The target is a thioredoxin family protein from Bacillaceae: MDKVYFYTKENCSLCDDAEAFLEMFQQDYEFEIEKRDIYTNDDWLEKYHLLIPVITIKDIELDCEHVDYGTLQRTIEDNLPIRKR

The starting binder is a 117-residue nanobody: QVQLQESGGGLVQPGGSLRLSCAASGSISSNTVVGWYRQAPGKQREPVAISGSGGSTWYAEPVKGRFTISRDNAQNKVYLQMNSLKPEDTAVYYCWLFRKGSGTESWGQGTQVTVSS

Modelled complex:
């Protein structure tokens, strides 16, 4: 199963919306969400503290300036399999 | 399960305006994405406007600049202001809600919007 990496933190309203969008799309597309709280890892904090939410899908990285409903939908549709029944 | 009830649809001339309202039976103030979808005759239901509880908004390209989604979290209401209406906006408009965590999705029954001379 494909993994989507979600770099986030507590008390981040944009992060909360991004997570909700991922959960919405997970109903129709087959992927696993790996949530990464940047305050639990020094390398993640150093790399991402100014960029969160950051979502990685295959080799595509979307940061806070690019994460929205439409961009996520297109990126997921183009790169991840539709959920089968 | 949250129940949704739309109102405000009707017949309007091209260039006119309508405001759709949606009453929710539960809280929309946290962990909740709300939105409006529409379905024109012979077409698939499509998203029109989406609002996250954290402040994110999104609009489909055909309605950008003409439609505005808003929410009143205190009264659990969602609105769609539709300006500069065109005949191609004719559709049944559905209020929609998704709850993060539980993954539950709710739909209203729809309200007809008809834009015609």
């Amino acid at each position: 199963m494909d993994k989507v990496y979600f770099y986030t933190k507590e008390n981040c309203s944009l992060c909360d919306d991004a997570e909700a969008f991922l959960e919405m799309f997970q109903q129709d597309y087959e992927f696993e969400i790996e949530k990464r709280d940047i305050y639990t890892n020094d390398d993640w904090l150093e790399k991402y503290h100014l960029l969160i939410p950051v979502i990685t899908i295959k080799d595509i990285e979307l940061d806070c300036e690019h994460v929205d409903y439409g961009t996520l939908q297109r990126t997921i549709e183009d790169n991840l399999p539709i959920r089968k029944r | 399960q949250v129940q949704l009830q739309e109102s405000g649809g009707g017949l309007v001339q091209p260039g006119g305006s309508l405001r759709l309202s949606c009453a929710a039976s539960g809280s929309i103030s946290s962990n909740t994405v709300v939105g409006w979808y529409r379905q024109a005759p012979g077409k698939q239901r499509e998203p029109v406007a989406i609002s996250g509880s954290g402040g994110s908004t999104w609009y489909a390209e055909p309605v950008k600049g003409r439609f505005t989604i808003s929410r009143d979290n205190a009264q659990n209401k969602v609105y769609l202001q539709m300006n500069s209406l065109k005949p191609e906006d004719t559709a049944v408009y559905y209020c929609w809600l998704f709850r993060k965590g539980s993954g539950t999705e709710s739909w209203g029954q729809g309200t007809q919007v008809t834009v015609s001379s």

The site is mostly helical. Target Asp16, Asp17, Glu19 and Glu23 form an acidic stretch, interspersed with nonpolar Leu14, Ala20, Phe21 and Met24. The binder's CDR2 initially meets target Ser13, Asp17, Phe21, Tyr69 and Gly70, while CDR3 reaches from target Asp16 to Gln27. Numbering is sequential along each chain and follows no antibody scheme. All structures and binding effects here are computed, and none is measured.

## Mutant 1: W58R

As far as predicted binding goes, W58R is strongly detrimental. Binder Trp58 in CDR2 lies against target Tyr69 and Gly70, whereas the arginine mutant has no reliable placement. A flexible, charged side chain probably cannot replace the broad aromatic face.

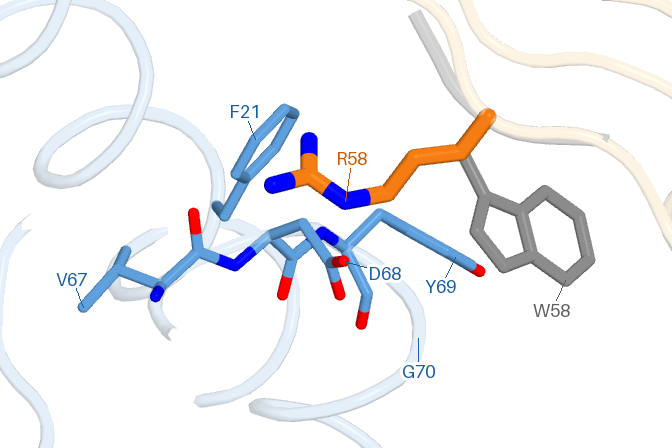
W58R overlaid on the parent pose near target Tyr69 and Gly70, with the old side chain gray, the new one orange and target residues blue. Here and below, any dashes link polar atoms that lie close in one sampled model; the text goes by what most predictions agree on, which may be fewer bonds.

## Mutant 2: K100Y

With K100Y, predicted binding weakens sharply. Binder Lys100 in CDR3 forms salt bridges with target Asp16 and Glu19. The tyrosine instead meets target Tyr69 in a different pose, suggesting that the positive charge helps align CDR3 with the acidic stretch.

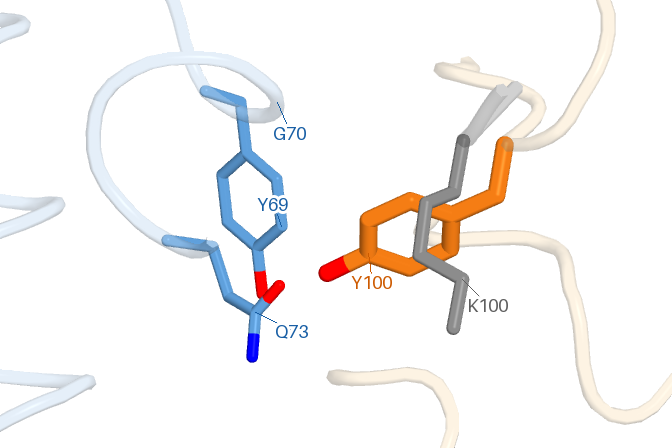
K100Y near target Tyr69, Gly70 and Gln73, with the parent overlaid on the new pose.

## Mutant 3: S53Y/K100R/G103P

The modelled interaction between the target and the S53Y/K100R/G103P mutant suffers greatly. Binder Tyr53 keeps the backbone hydrogen bond to target Asp17, and binder Arg100 keeps the salt bridges. Proline, which lacks an amide hydrogen, loses the backbone bond to target Gln27, and neighboring contacts with target Ser13, Phe21 and Gln27 disappear. No single mutation can be blamed.

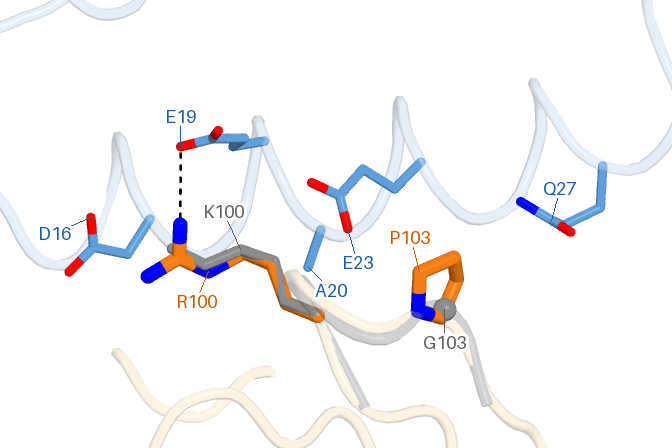
K100R and G103P with target Asp16, Glu19 and Gln27.

## Mutant 4: S56D

Assuming the binder acquires S56D, the complex is expected to be far less stable. Binder Ser56 in CDR2 hydrogen bonds to target Asp17 and touches target Phe21. The mutant finds no dependable pose, plausibly because its new carboxylate repels that of target Asp17.

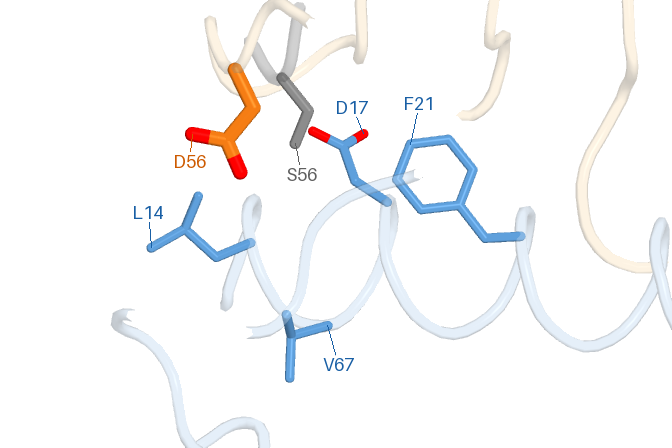
S56D beside target Leu14, Asp17 and Phe21.

## Mutant 5: F98Y

With F98Y in place, affinity for the target is predicted to increase. Binder Phe98 in CDR3 rests against target Glu23, Met24 and Gln27. Tyrosine covers target Ala20, Glu23 and Met24 and adds a hydrogen bond to that glutamate, so a ring with a polar tip seems to suit this mixed surface. Binder Lys100 gains packing against target Asp16, while binder Val33 loses touch with target Met24. This mutant becomes the parent sequence.

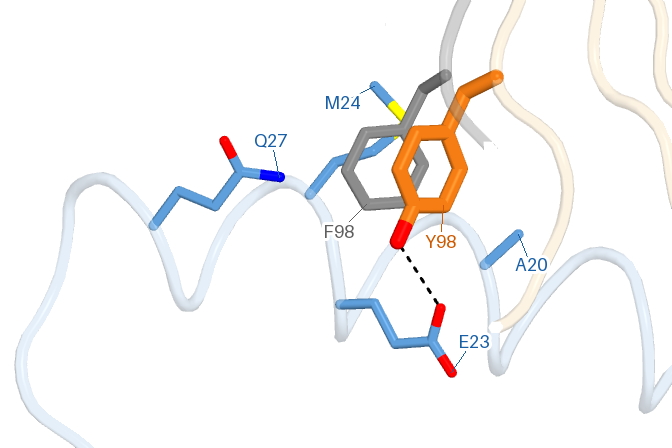
F98Y among target Ala20, Glu23, Met24 and Gln27.

## Mutant 6: G101L

For computed binding, G101L is highly detrimental. The backbone of binder Gly101 hydrogen bonds to target Glu23, and with leucine the complex cannot be modelled with confidence. CDR3 may need a backbone shape here that glycine adopts more easily.

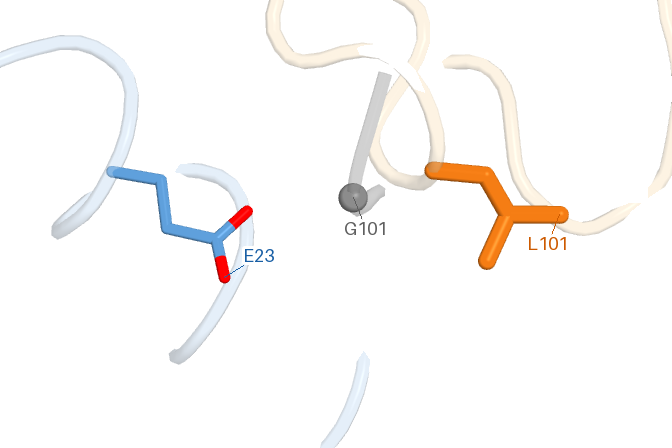
G101L next to target Glu23.

## Mutant 7: V33I/G54A/S56N

With V33I/G54A/S56N, modelled binding weakens greatly. Binder Ile33 in CDR1 still touches target Phe21, but binder Ala54 and Asn56 now rest on target Ser13 and Leu14, respectively. Binder positions 54 to 56 lose their backbone bonds to target Asp17, and binder Tyr98 releases target Glu23. New bonds from binder Ser53 and Lys100 to target Asp17 apparently do not compensate.

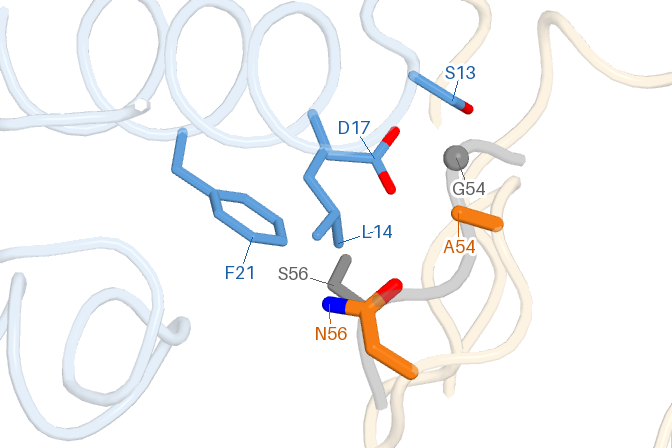
S56N and G54A near target Ser13, Leu14 and Asp17.

## Mutant 8: I50Y/Y98L/K100N

The target's predicted interaction with the I50Y/Y98L/K100N mutant suffers badly. Binder Tyr50 adds a hydrogen bond to the backbone of target Tyr69, but binder Leu98 cannot keep the one to target Glu23. Binder Asn100 trades the salt bridges for a hydrogen bond to target Asp17. The pose shifts, and binder positions 54 to 56 lose their backbone hold on that aspartate. Together, the losses seem to outweigh the gains.

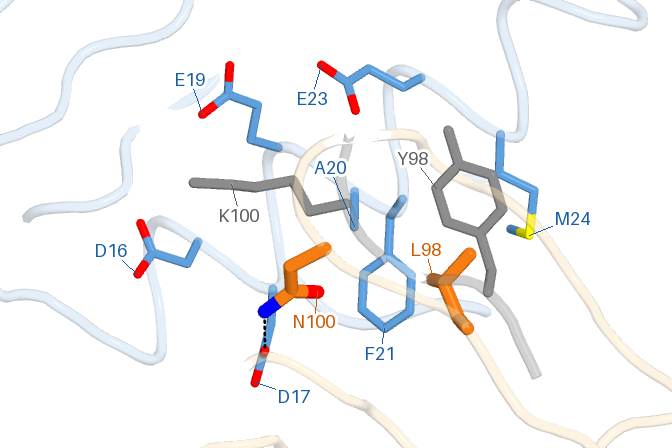
K100N and Y98L with target Asp16, Asp17, Glu19 and Glu23.

## Mutant 9: S53N

If the binder acquires S53N, the complex is expected to be less stable. Binder Asn53 in CDR2 makes the same backbone bond to target Asp17 as serine does, so the contacts leave this result unexplained.

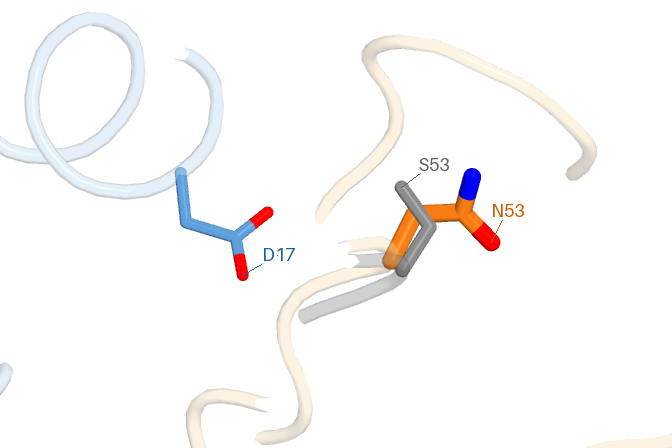
S53N beside target Asp17.

## Mutant 10: G54N

In the event of G54N, predicted affinity falls steeply. Binder Gly54 bonds to target Asp17 through its backbone, and the mutant has no convincing pose. This part of CDR2 may have little room for any side chain, or may depend on glycine's flexibility.

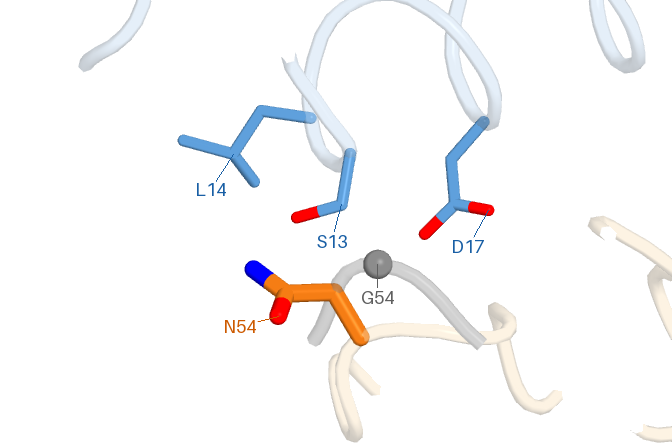
G54N near target Ser13, Leu14 and Asp17.

## Mutant 11: S53A

As far as binding goes, S53A is predicted to be detrimental. Binder Ala53 keeps its backbone bond to target Asp17, but binder Gly55 and Ser56 lose theirs. Since asparagine also falls short, serine's combination of small size and a hydroxyl may support the loop's shape.

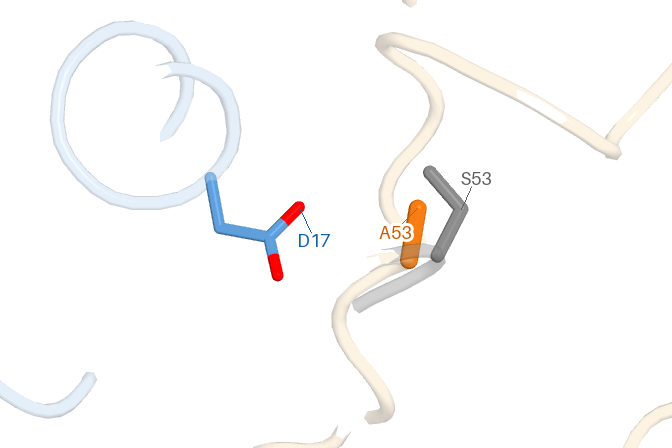
S53A beside target Asp17.

## Mutant 12: G54M/G55N/K100I

With G54M/G55N/K100I, computed binding weakens. The replaced glycines' bonds to target Asp17 vanish, as do the lysine's salt bridges. In a different pose, binder Met54 meets target Asp28, binder Ile100 meets target Tyr69, and binder Asn55 has no consistent partner. The effects of the individual mutations cannot be separated.

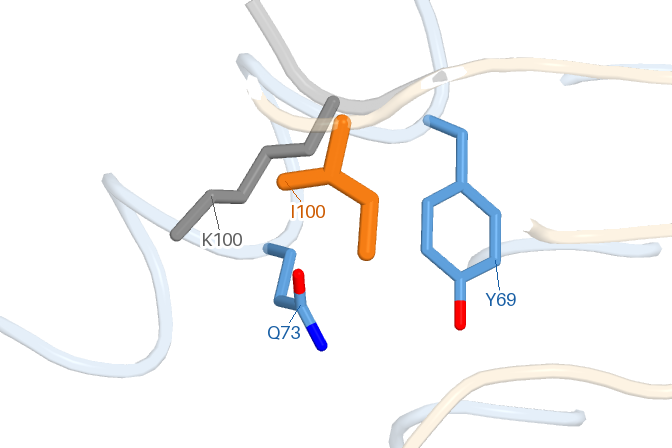
K100I near target Tyr69 and Gln73, with the parent overlaid on the new pose.

## Mutant 13: E105T

The modelled interaction between the target and the E105T mutant benefits. Binder Glu105 in CDR3 only grazes target Gln27, whereas threonine hydrogen bonds to it through both backbone and side chain. Binder Val33 also regains target Met24. A short, neutral side chain probably fits the glutamine better, and shedding negative charge near an acidic site may help. E105T joins F98Y in the parent sequence.

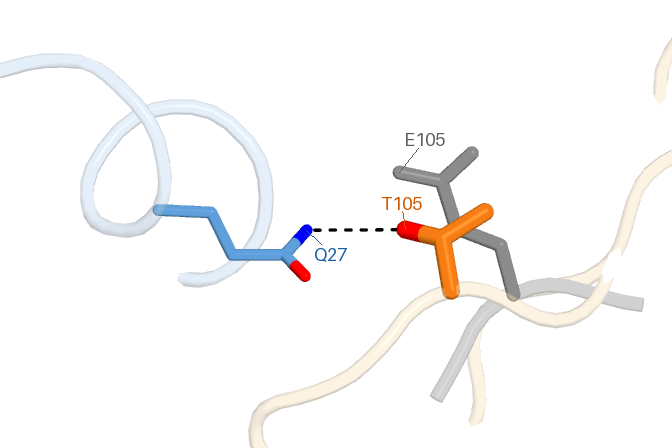
E105T next to target Gln27.

## Mutant 14: I50W

Should the binder acquire I50W, the complex is predicted to be much less stable. Binder Ile50 in CDR2 sits against target Phe21 and Tyr69. No trustworthy pose emerges with tryptophan, which may be too bulky for the space beside these rings.

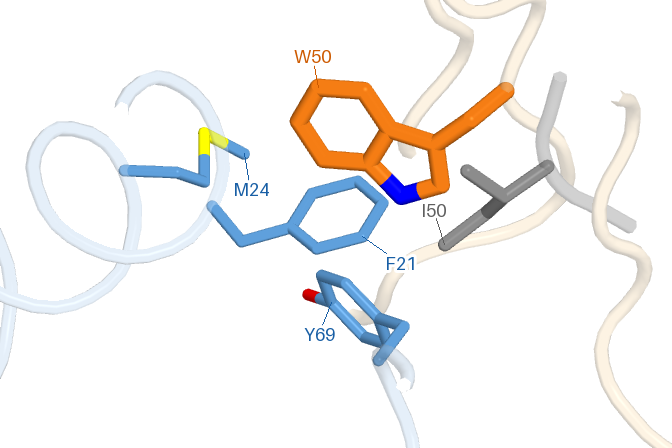
I50W among target Phe21, Met24 and Tyr69.

## Mutant 15: I50L/G52L/G54L

Given I50L/G52L/G54L, affinity is expected to drop sharply. In the parent sequence, binder Ile50 contacts target Phe21 and Tyr69, binder Gly52 brushes target Asp17, and binder Gly54 bonds to target Ser13 and Asp17. The mutant cannot be placed reliably. Crowding where the glycines sit is plausible, though no mutation is tested alone.

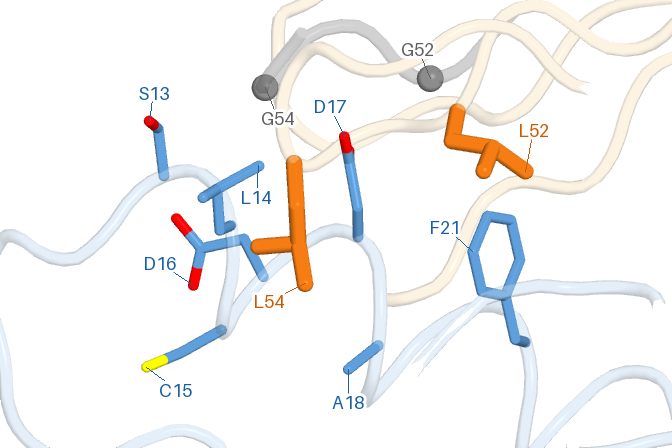
G54L and G52L overlaid on the parent pose near target Ser13, Asp17 and Phe21.

## Mutant 16: S56L/W96T/G103Y

With S56L/W96T/G103Y, predicted binding improves. Binder Leu56 gives up serine's side-chain bond to target Asp17 but keeps the backbone bond, and it reaches target Leu14 as well as Phe21. Binder Tyr103 leans on target Glu23, where glycine only skims target Gln27. Binder Thr96 loses tryptophan's contact with target Met24, and the backbone bonds from binder Gly54 to target Ser13 and binder Thr105 to target Gln27 also go. The added packing may outweigh these losses, but the credit belongs to the set. All three mutations enter the parent sequence.

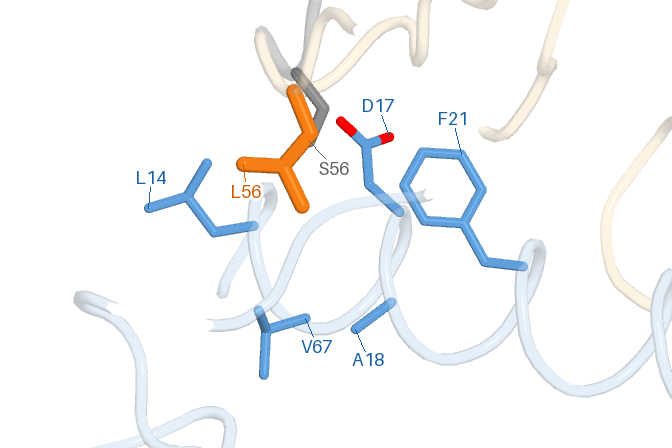
S56L among target Leu14, Asp17 and Phe21.

## Mutant 17: G52K/G54I/L56Y

The target's computed interaction with the G52K/G54I/L56Y mutant suffers severely. All three binder positions lie by target Asp17 in the parent sequence, with binder Gly54 and Leu56 bonding to it through the backbone. The mutant has no well-defined pose, perhaps because the larger side chains together overcrowd CDR2.

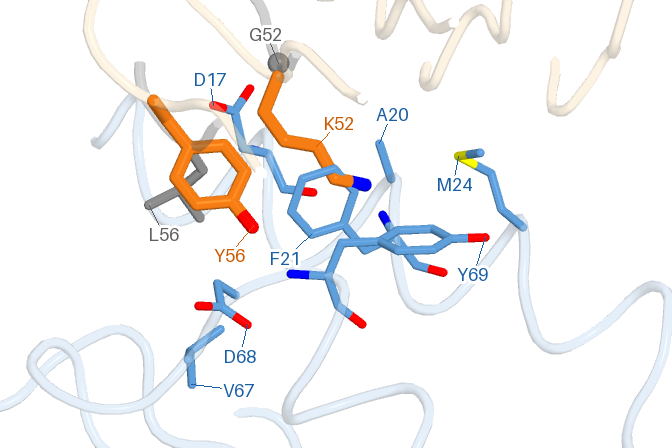
L56Y and G52K overlaid on the parent pose near target Asp17, Phe21 and Tyr69.

## The resulting design

The best design carries S56L/W96T/F98Y/G103Y/E105T: QVQLQESGGGLVQPGGSLRLSCAASGSISSNTVVGWYRQAPGKQREPVAISGSGGLTWYAEPVKGRFTISRDNAQNKVYLQMNSLKPEDTAVYYCTLYRKGSYTTSWGQGTQVTVSS

Its predicted binding is far better than that of the starting nanobody, and its interface is modelled with confidence.

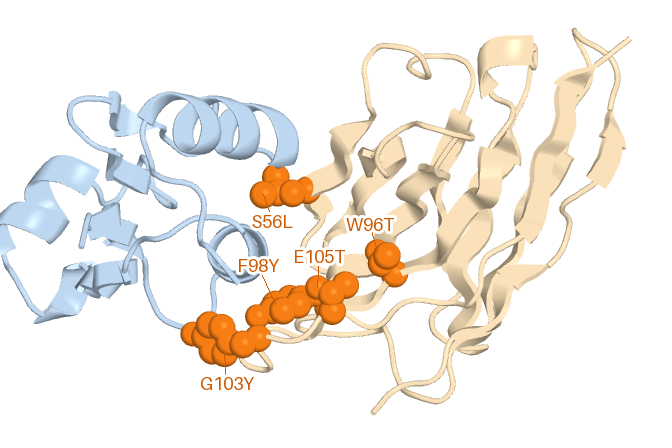
The final complex, with the target pale blue, the binder pale orange and side chains that differ from the start as orange spheres.

The predictions favor a CDR2 whose backbone holds target Asp17 through binder positions 53 to 56. Serine is preferred at binder position 53 and glycine at 54. Binder Gly52 and Gly55 also seem worth keeping, although they change only in combinations. Leucine at binder position 56 appears to suit target Leu14 and Phe21, while aspartate is strongly disfavored. Around target Phe21 and Tyr69, the favored design uses aliphatic binder Val33 and Ile50 and aromatic Trp58, supported by framework Tyr37 and Pro47.

In the binder's CDR3, the predictions favor Tyr98 and Gly101 hydrogen bonding to target Glu23, a positive Lys100 facing target Asp16 and Glu19, and a small, polar Thr105 beside target Gln27. Binder Leu56, Thr96 and Tyr103 are supported only as a group. The models argue against enlarging the binder's glycines at 54 and 101, removing its charge at 100, or placing tryptophan at 50 or arginine at 58.